Client: The target is a Sel1 repeat family protein from unclassified Candidatus Tectomicrobia, possibly a single domain of it: MPARRTPLVLFFPLALLLAGAASPPPGFKEGVAAFRKGDYPAALKAFKTIAEGGLAEAQFNVGVMYRQGLGVKADLAEALKWYRKAADQGHPKAQLNLGTMHARGLGVKEDAAEAFKWHKRAAEQGLAQAQRLVGEAYVRGQGAPRDLILAHAWLTLAKKGGDPEAGALLREVAARLSPADLWEAQRLAEGWEPKRPGGLLIAP

The starting nanobody, numbered sequentially along its chain, is: QVQLVESGGGLVQAEGSLRLSCLVSGDIFTNGTMGWYRQAPGKQREFVARISHNGDTEYADSVRGRFTISKDNSKKTLYLQMGSLQPEDTAVYYCRLLSMERYWGQGTQVTVSS

Structure prediction before any mutation:
Amino acid sequence: MPARRTPLVLFFPLALLLAGAASPPPGFKEGVAAFRKGDYPAALKAFKTIAEGGLAEAQFNVGVMYRQGLGVKADLAEALKWYRKAADQGHPKAQLNLGTMHARGLGVKEDAAEAFKWHKRAAEQGLAQAQRLVGEAYVRGQGAPRDLILAHAWLTLAKKGGDPEAGALLREVAARLSPADLWEAQRLAEGWEPKRPGGLLIAP
Amino acid sequence: QVQLVESGGGLVQAEGSLRLSCLVSGDIFTNGTMGWYRQAPGKQREFVARISHNGDTEYADSVRGRFTISKDNSKKTLYLQMGSLQPEDTAVYYCRLLSMERYWGQGTQVTVSS
Repeated sequence: MPARRTPLVLFFPLALLLAGAASPPPGFKEGVAAFRKGDYPAALKAFKTIAEGGLAEAQFNVGVMYRQGLGVKADLAEALKWYRKAADQGHPKAQLNLGTMHARGLGVKEDAAEAFKWHKRAAEQGLAQAQRLVGEAYVRGQGAPRDLILAHAWLTLAKKGGDPEAGALLREVAARLSPADLWEAQRLAEGWEPKRPGGLLIAP
Repeated sequence: QVQLVESGGGLVQAEGSLRLSCLVSGDIFTNGTMGWYRQAPGKQREFVARISHNGDTEYADSVRGRFTISKDNSKKTLYLQMGSLQPEDTAVYYCRLLSMERYWGQGTQVTVSS
């Protein structure tokens, strides 16, 4: 591999729909409508009220708005706080974004081990981009010991989940594995199912 | 927490047999690939045998035909039946679980006297 750099990683955007079966709380649809109209101060006010009440989806949205400066001056430390609240509740997109902020030192000191921890939790919930990032971390030994068998397994899942960058790296990793190690890596991904933290928080 | 605990090691004469056991605690046993690795004094840890969740097995050439790996999912236990033991098989034997993370046991000593 050429000289290694933290890859450019796109953050997940603001959630405009609630995941799962529960009806949205009062004010959530109003926040979404305000956001779509570009009334970011109104959207932030609506989402922040709901986020203070503990809804992980609203906490994630507030984190995105602070990160991007939507309706408020951009504030990465504040974004981290809100992402952390949602991530602690198992919100997979918040976990991905929180990990990426640690990986790149955005509003917090760069920390590959912390990044890997959060990306791994998101990957275990089936988020394909997080699965690719975990696979990349295993290829490079960043935040976790280098492990091409685990890299192959996670990249296989990321490709299956539609991540557009996983396939090329998967082929590169497969070429570096012995036949026996490739056999083991392929078996790990076979039959794998995403984890469900405390209930059905993730739609397929 | 996943824990792996090996047992069954000991001293045995050449051409003898031993059966190693590895008890797995935790909730991720079913989809993991389990295996045995060994480390002789002054050498790096090396692969011995592994078994996938569906029972497919793989052996190092040095042990093929002499060792048999198996598992009992109801007892959450991995086994290594070792026959025709030679002094070269002397090592600390480690149980390993690989289930989207890598877990190791603490090892069990096998000593084969001539």

Consultant: Every structure and every effect on binding discussed here comes from computation rather than experiment.

Client: The first trial is T33N in the binder's CDR1, where threonine rests against the target's E184. What happens?

Consultant: It scores below the starting design, which remains the incumbent. No reliable binding pose emerges, so I can only infer that asparagine, more polar and lacking threonine's methyl group, packs less well here.

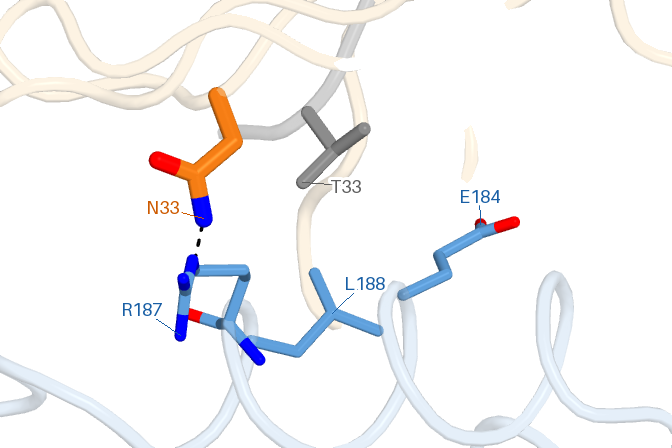
Close-up of T33N near target residues E184, R187 and L188, with the old side chain gray, the new one orange and the target's residues blue. The close-ups each come from a single predicted structure, whose polar contacts are dashed; the description keeps to bonds found in a majority of the models.

Client: What about H53S in CDR2? The histidine only grazes the target's R187.

Consultant: That replacement is predicted to be harmful and is dropped. The pose is again uncertain, and so faint an original contact does little to explain the result.

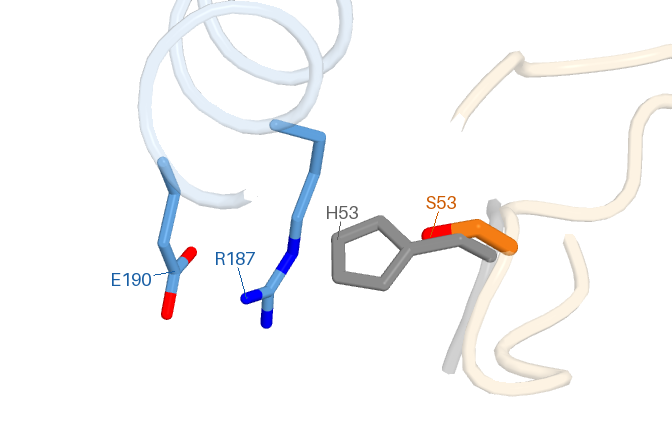
Close-up of H53S with target residues R187 and E190.

Client: Next come N31R and E58F together. N31 in CDR1 hydrogen-bonds to the backbone of the target's G191, while E58 in CDR2 hardly reaches its A180.

Consultant: This design is expected to be a stronger binder and becomes the incumbent. R31 lies against the target's L201, and F58 against its A180 and W183, a nonpolar patch that plausibly suits an aromatic ring. The binder's T33 also gains a hydrogen bond to the target's E184, though M100 loses its backbone bond to the target's W154. This trial alone cannot divide the credit.

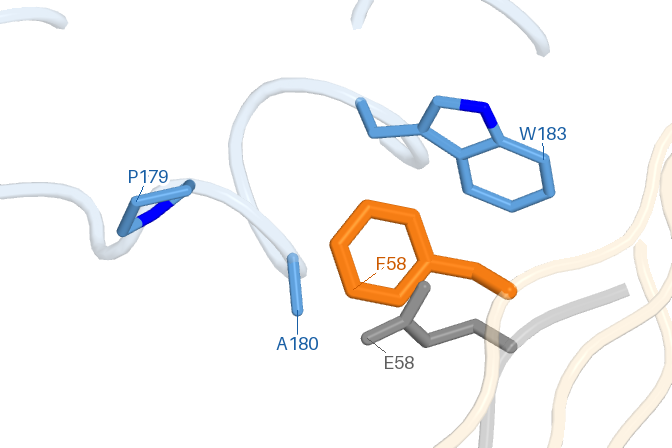
Close-up of E58F with target residues P179, A180 and W183.

Client: In CDR3, R102 forms a salt bridge with the target's D147. How does R102Y fare?

Consultant: It is predicted to be harmless but no improvement, so the incumbent stays. Tyrosine packs against the target's P145, D147 and L150, and the pose shifts, letting the binder's R96 pair with D147. Meanwhile its R50 loses contact with the target's A180 and W183. Gains and losses seem to cancel.

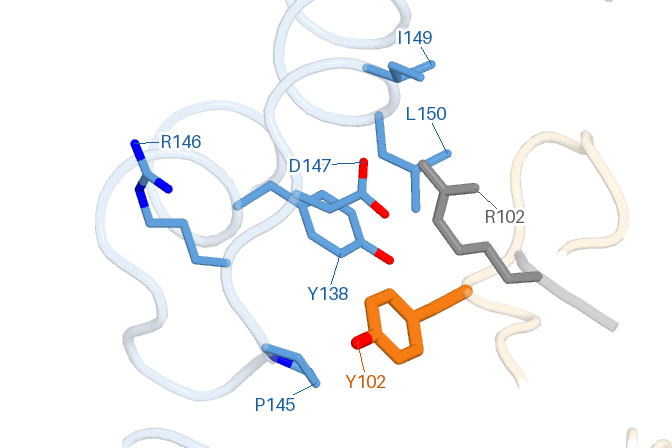
Close-up of R102Y with target residues including P145, D147 and L150.

Client: Now take T33I, F58G and L98I. T33 touches the target's E184 and L188, F58 covers its A180 and W183, and L98 in CDR3 meets its L150, E184 and L188.

Consultant: The combination scores far below the incumbent and is discarded. I33 packs against the target's E184, R187 and L188, but I98 misses L150 and G58 makes no lasting contact. The binder's R50 also loses its salt bridge to the target's D181. Removing the ring at 58 is a plausible cause, though any of the three could contribute.

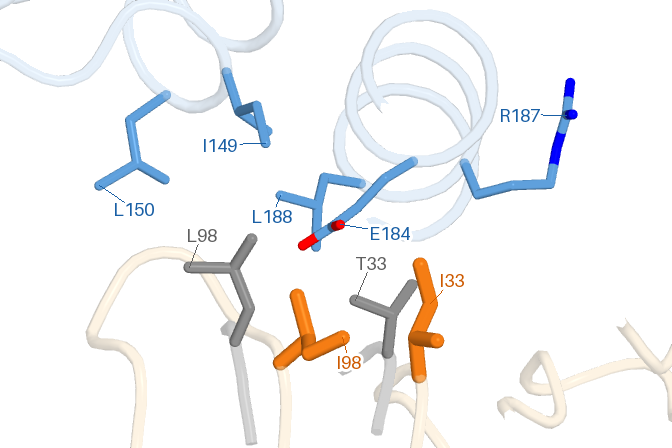
Close-up of T33I and L98I with target residues including L150, E184, R187 and L188.

Client: S99 in CDR3 has no consistent contact with the target. What does S99Y do?

Consultant: It is predicted to be tolerated, scoring about level with the incumbent, and is not kept. Tyrosine reaches the target's W192 and hydrogen-bonds to the backbone of its E193. Added contacts need not bring a predicted gain.

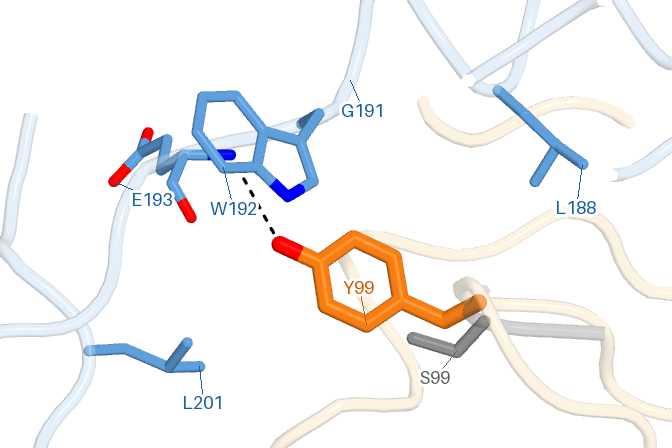
Close-up of S99Y with target residues including W192 and E193.

Client: And T33V, H53S and M100F? In the incumbent, T33 hydrogen-bonds to the target's E184 and touches L188, H53 rests on its E190 and G191, and M100 in CDR3 sits against its A153, W154 and W192.

Consultant: Together they are predicted to be advantageous, and all three enter the new incumbent. V33 gives up the hydrogen bond but packs against the target's E184, R187 and L188, while S53 just brushes G191. F100 keeps methionine's partners and adds L157 and L188, suggesting that a broad ring fills this hydrophobic pocket better. H53S scored lower alone on the starting design, so it may simply be a passenger.

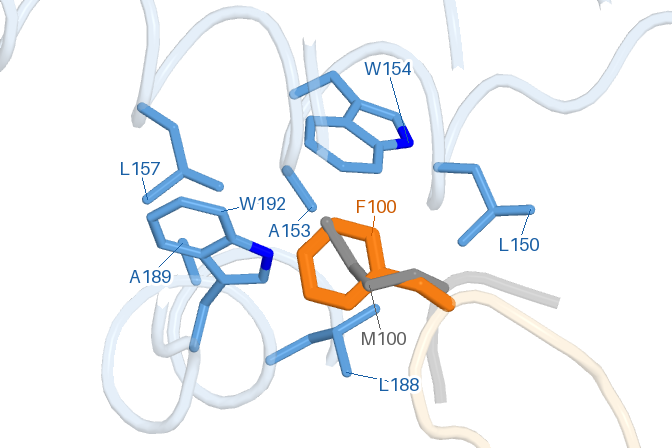
Close-up of M100F with target residues including A153, W154, L157, L188 and W192.

Client: Suppose we pair F100M with E101G. F100 occupies that pocket, and its neighbor E101 forms a salt bridge with the target's K120.

Consultant: Expect a much weaker binder from this prediction, so neither is kept. M100 gains a backbone hydrogen bond to the target's K120 but loses L157 and L188, and G101 barely reaches its L150. Thinner packing and the missing charge pair could both matter.

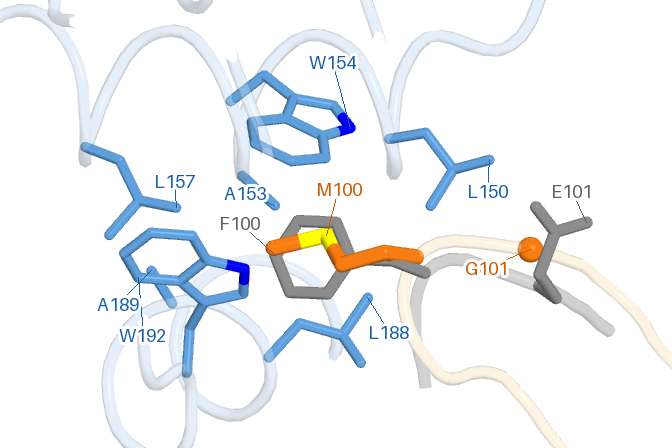
Close-up of F100M and E101G with target residues including W154, L157, L188 and W192.

Client: What of T57W with L98K? T57 in CDR2 skims the target's W183, and L98 packs against its E184 and L188.

Consultant: The pair is predicted to be severely damaging, and the incumbent stands. W57 still only skims W183. K98 forms a salt bridge with the target's D147 but lies against its I149, L150 and L188. Burying a charge among those hydrophobic side chains may cost more than the bridge returns, although the tryptophan could share the blame.

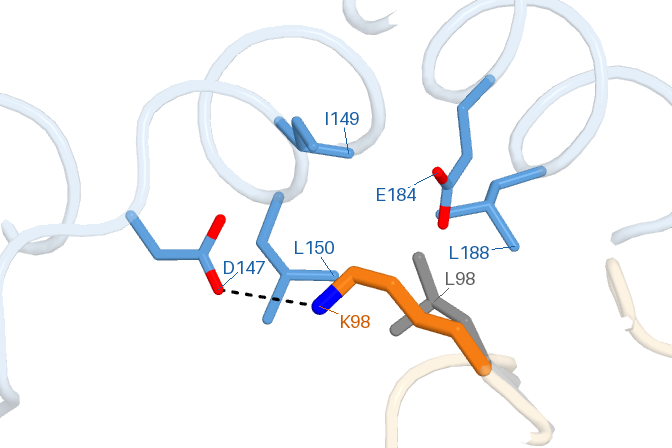
Close-up of L98K with target residues including D147, I149, L150 and L188.

Client: Another trial combines R50W and F100V. R50 in CDR2 forms salt bridges with the target's D181 and E184, hydrogen-bonds to the A180 backbone and leans on W183. F100 is in its pocket.

Consultant: It scores far below the incumbent and is set aside. There is no dependable pose to inspect. Tryptophan cannot supply arginine's charge and valine has much less reach than phenylalanine, so either could be responsible.

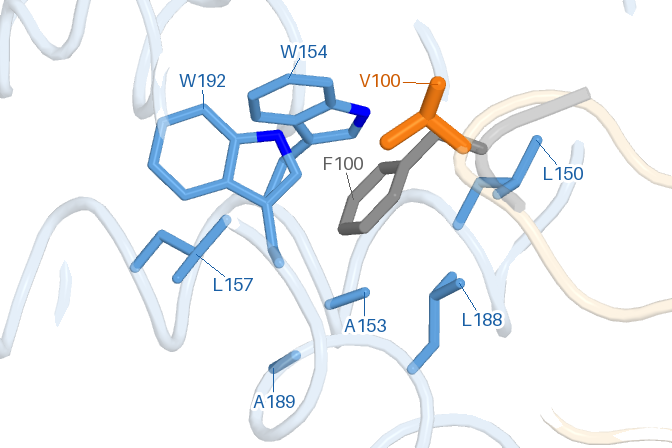
Close-up of F100V with target residues including A153, W154, L157 and W192.

Client: How about I51L and F100I? I51 in CDR2 makes only glancing contact with the target's W183, whereas F100 touches its A153, W154, L157, L188 and W192.

Consultant: These are predicted to be very harmful, again without a trustworthy pose, and we keep the incumbent. Hydrophobicity alone may not suffice at 100, where a branched side chain cannot mimic a flat ring. However, I51L could also disturb the binder's own packing.

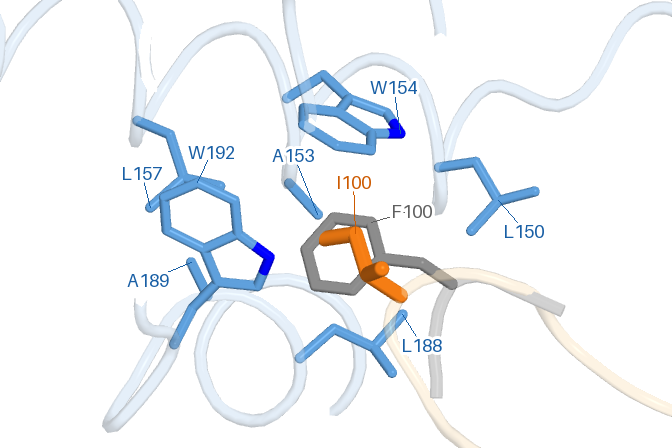
Close-up of F100I with target residues including A153, W154, L157 and W192.

Client: What does S99Y do on the present incumbent, where S99 lightly touches the target's L188?

Consultant: Here it is predicted to be helpful, and it is carried forward. Y99 again packs against the target's W192 and bonds to the E193 backbone, and the binder's R31 now also rests against E193. Tyrosine's contacts match the earlier trial, so they do not explain the different outcome. Perhaps the neighboring F100 sets the loop more favorably.

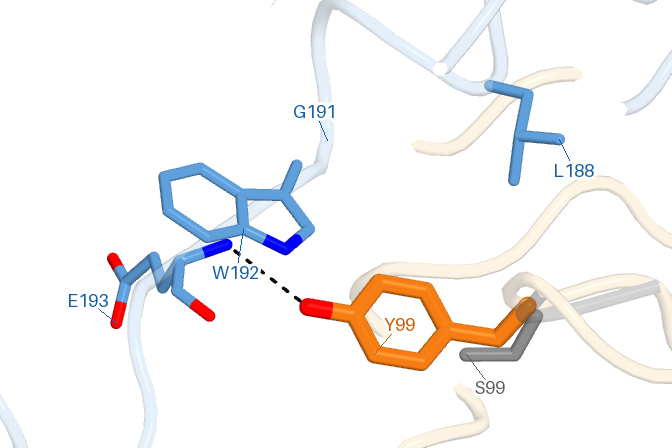
Close-up of S99Y with target residues L188, G191, W192 and E193.

Client: Consider R50H, F58V and R96N. R50 pairs with the target's D181 and E184, F58 covers its A180 and W183, and R96 in CDR3 also pairs with E184.

Consultant: The result is expected to be a weaker binder and is not adopted. H50 still packs against the target's W183 and E184 but has no salt bridges, V58 retains only W183, and N96 scarcely reaches E184. The binder's R102 switches from D147 to E184, and its D56 loses a bridge to the target's R187. The acidic patch probably favors long, positive side chains, but the smaller residue at 58 confounds that reading.

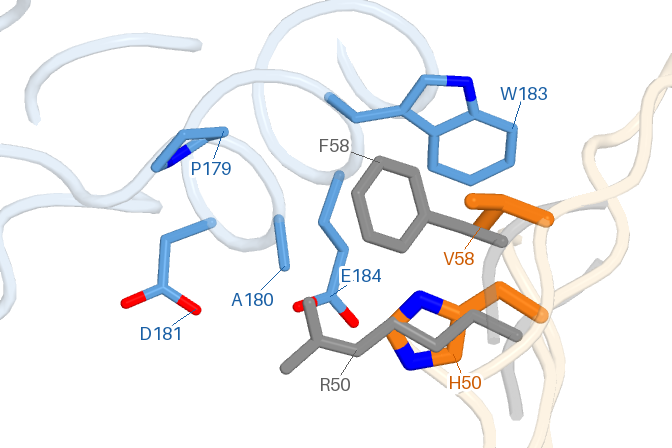
Close-up of R50H and F58V with target residues including A180, D181, W183 and E184.

Client: What about F58E alone, replacing the ring that lies on the target's A180 and W183?

Consultant: This reversion is predicted to be damaging, so F58 stays. Glutamate touches only W183. The binder's framework residue F47 also loses the target's A180, and V33 loses E184 and L188. This isolates a benefit of phenylalanine, which apparently covers the patch and helps seat other residues.

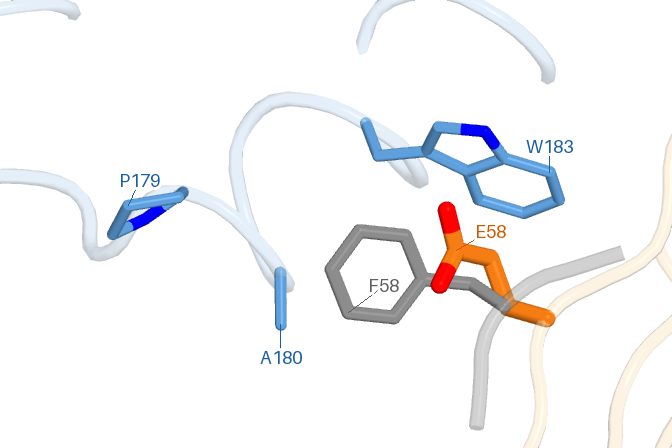
Close-up of F58E with target residues P179, A180 and W183.

Client: And V33T? Valine packs against the target's E184, R187 and L188.

Consultant: It scores below the incumbent, so valine remains. Threonine regains the hydrogen bond to E184 but loses R187 and L188. As the two side chains are similar in shape, nonpolar packing seems worth more here than that bond, which also fits the asparagine result.

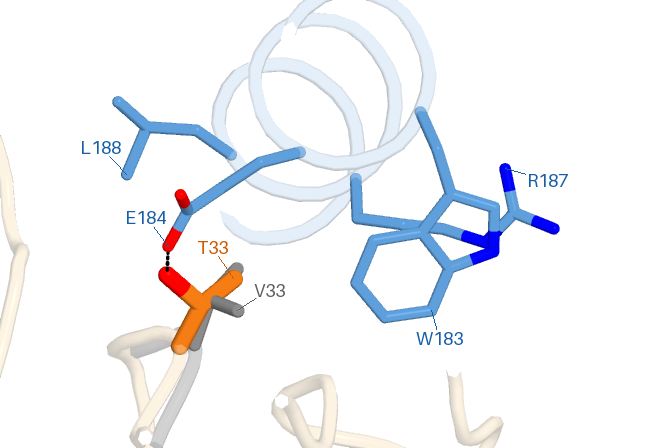
Close-up of V33T with target residues W183, E184, R187 and L188.

Client: Which design is best overall?

Consultant: The incumbent carrying N31R, T33V, H53S, E58F, S99Y and M100F. It scores far above the start, with a confidently predicted interface, and its sequence is: QVQLVESGGGLVQAEGSLRLSCLVSGDIFTRGVMGWYRQAPGKQREFVARISSNGDTFYADSVRGRFTISKDNSKKTLYLQMGSLQPEDTAVYYCRLLYFERYWGQGTQVTVSS

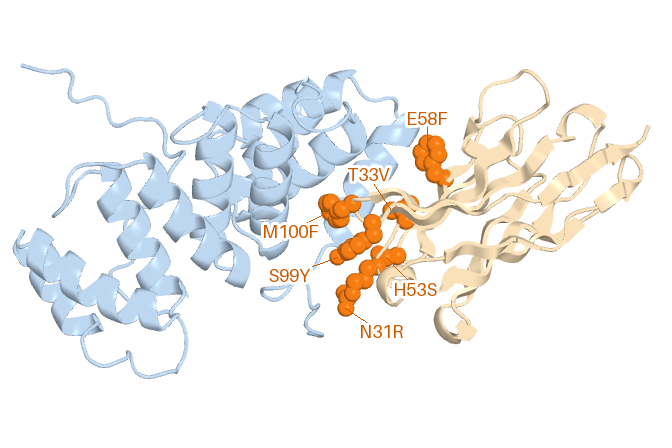
The whole final complex, with the target pale blue, the binder pale orange and side chains that differ from the start as orange spheres.

Client: So what does this target want from a binder?

Consultant: The predictions favor nonpolar packing along the target's helices, supported by matched charges. Single replacements support phenylalanine at binder position 58, over the target's A180 and W183; valine at 33, against its E184, R187 and L188; and tyrosine at 99, beside its W192, though only in the later background. Combined replacements suggest phenylalanine at 100 for the pocket lined by the target's A153, W154, L157, L188 and W192, and leucine at 98 against its L188.

The favored design also places R50 and R96 at the target's acidic D181 and E184 patch. Its R31, D56, E101 and R102 pair with the target's E193, R187, K120 and D147, respectively, though tyrosine is tolerated at 102. The predictions argue against polar residues at 33 and glutamate at 58. More tentatively, they disfavor small residues at 58, lysine at 98, nonaromatic residues at 100, and removing the charges at 50, 96 and 101.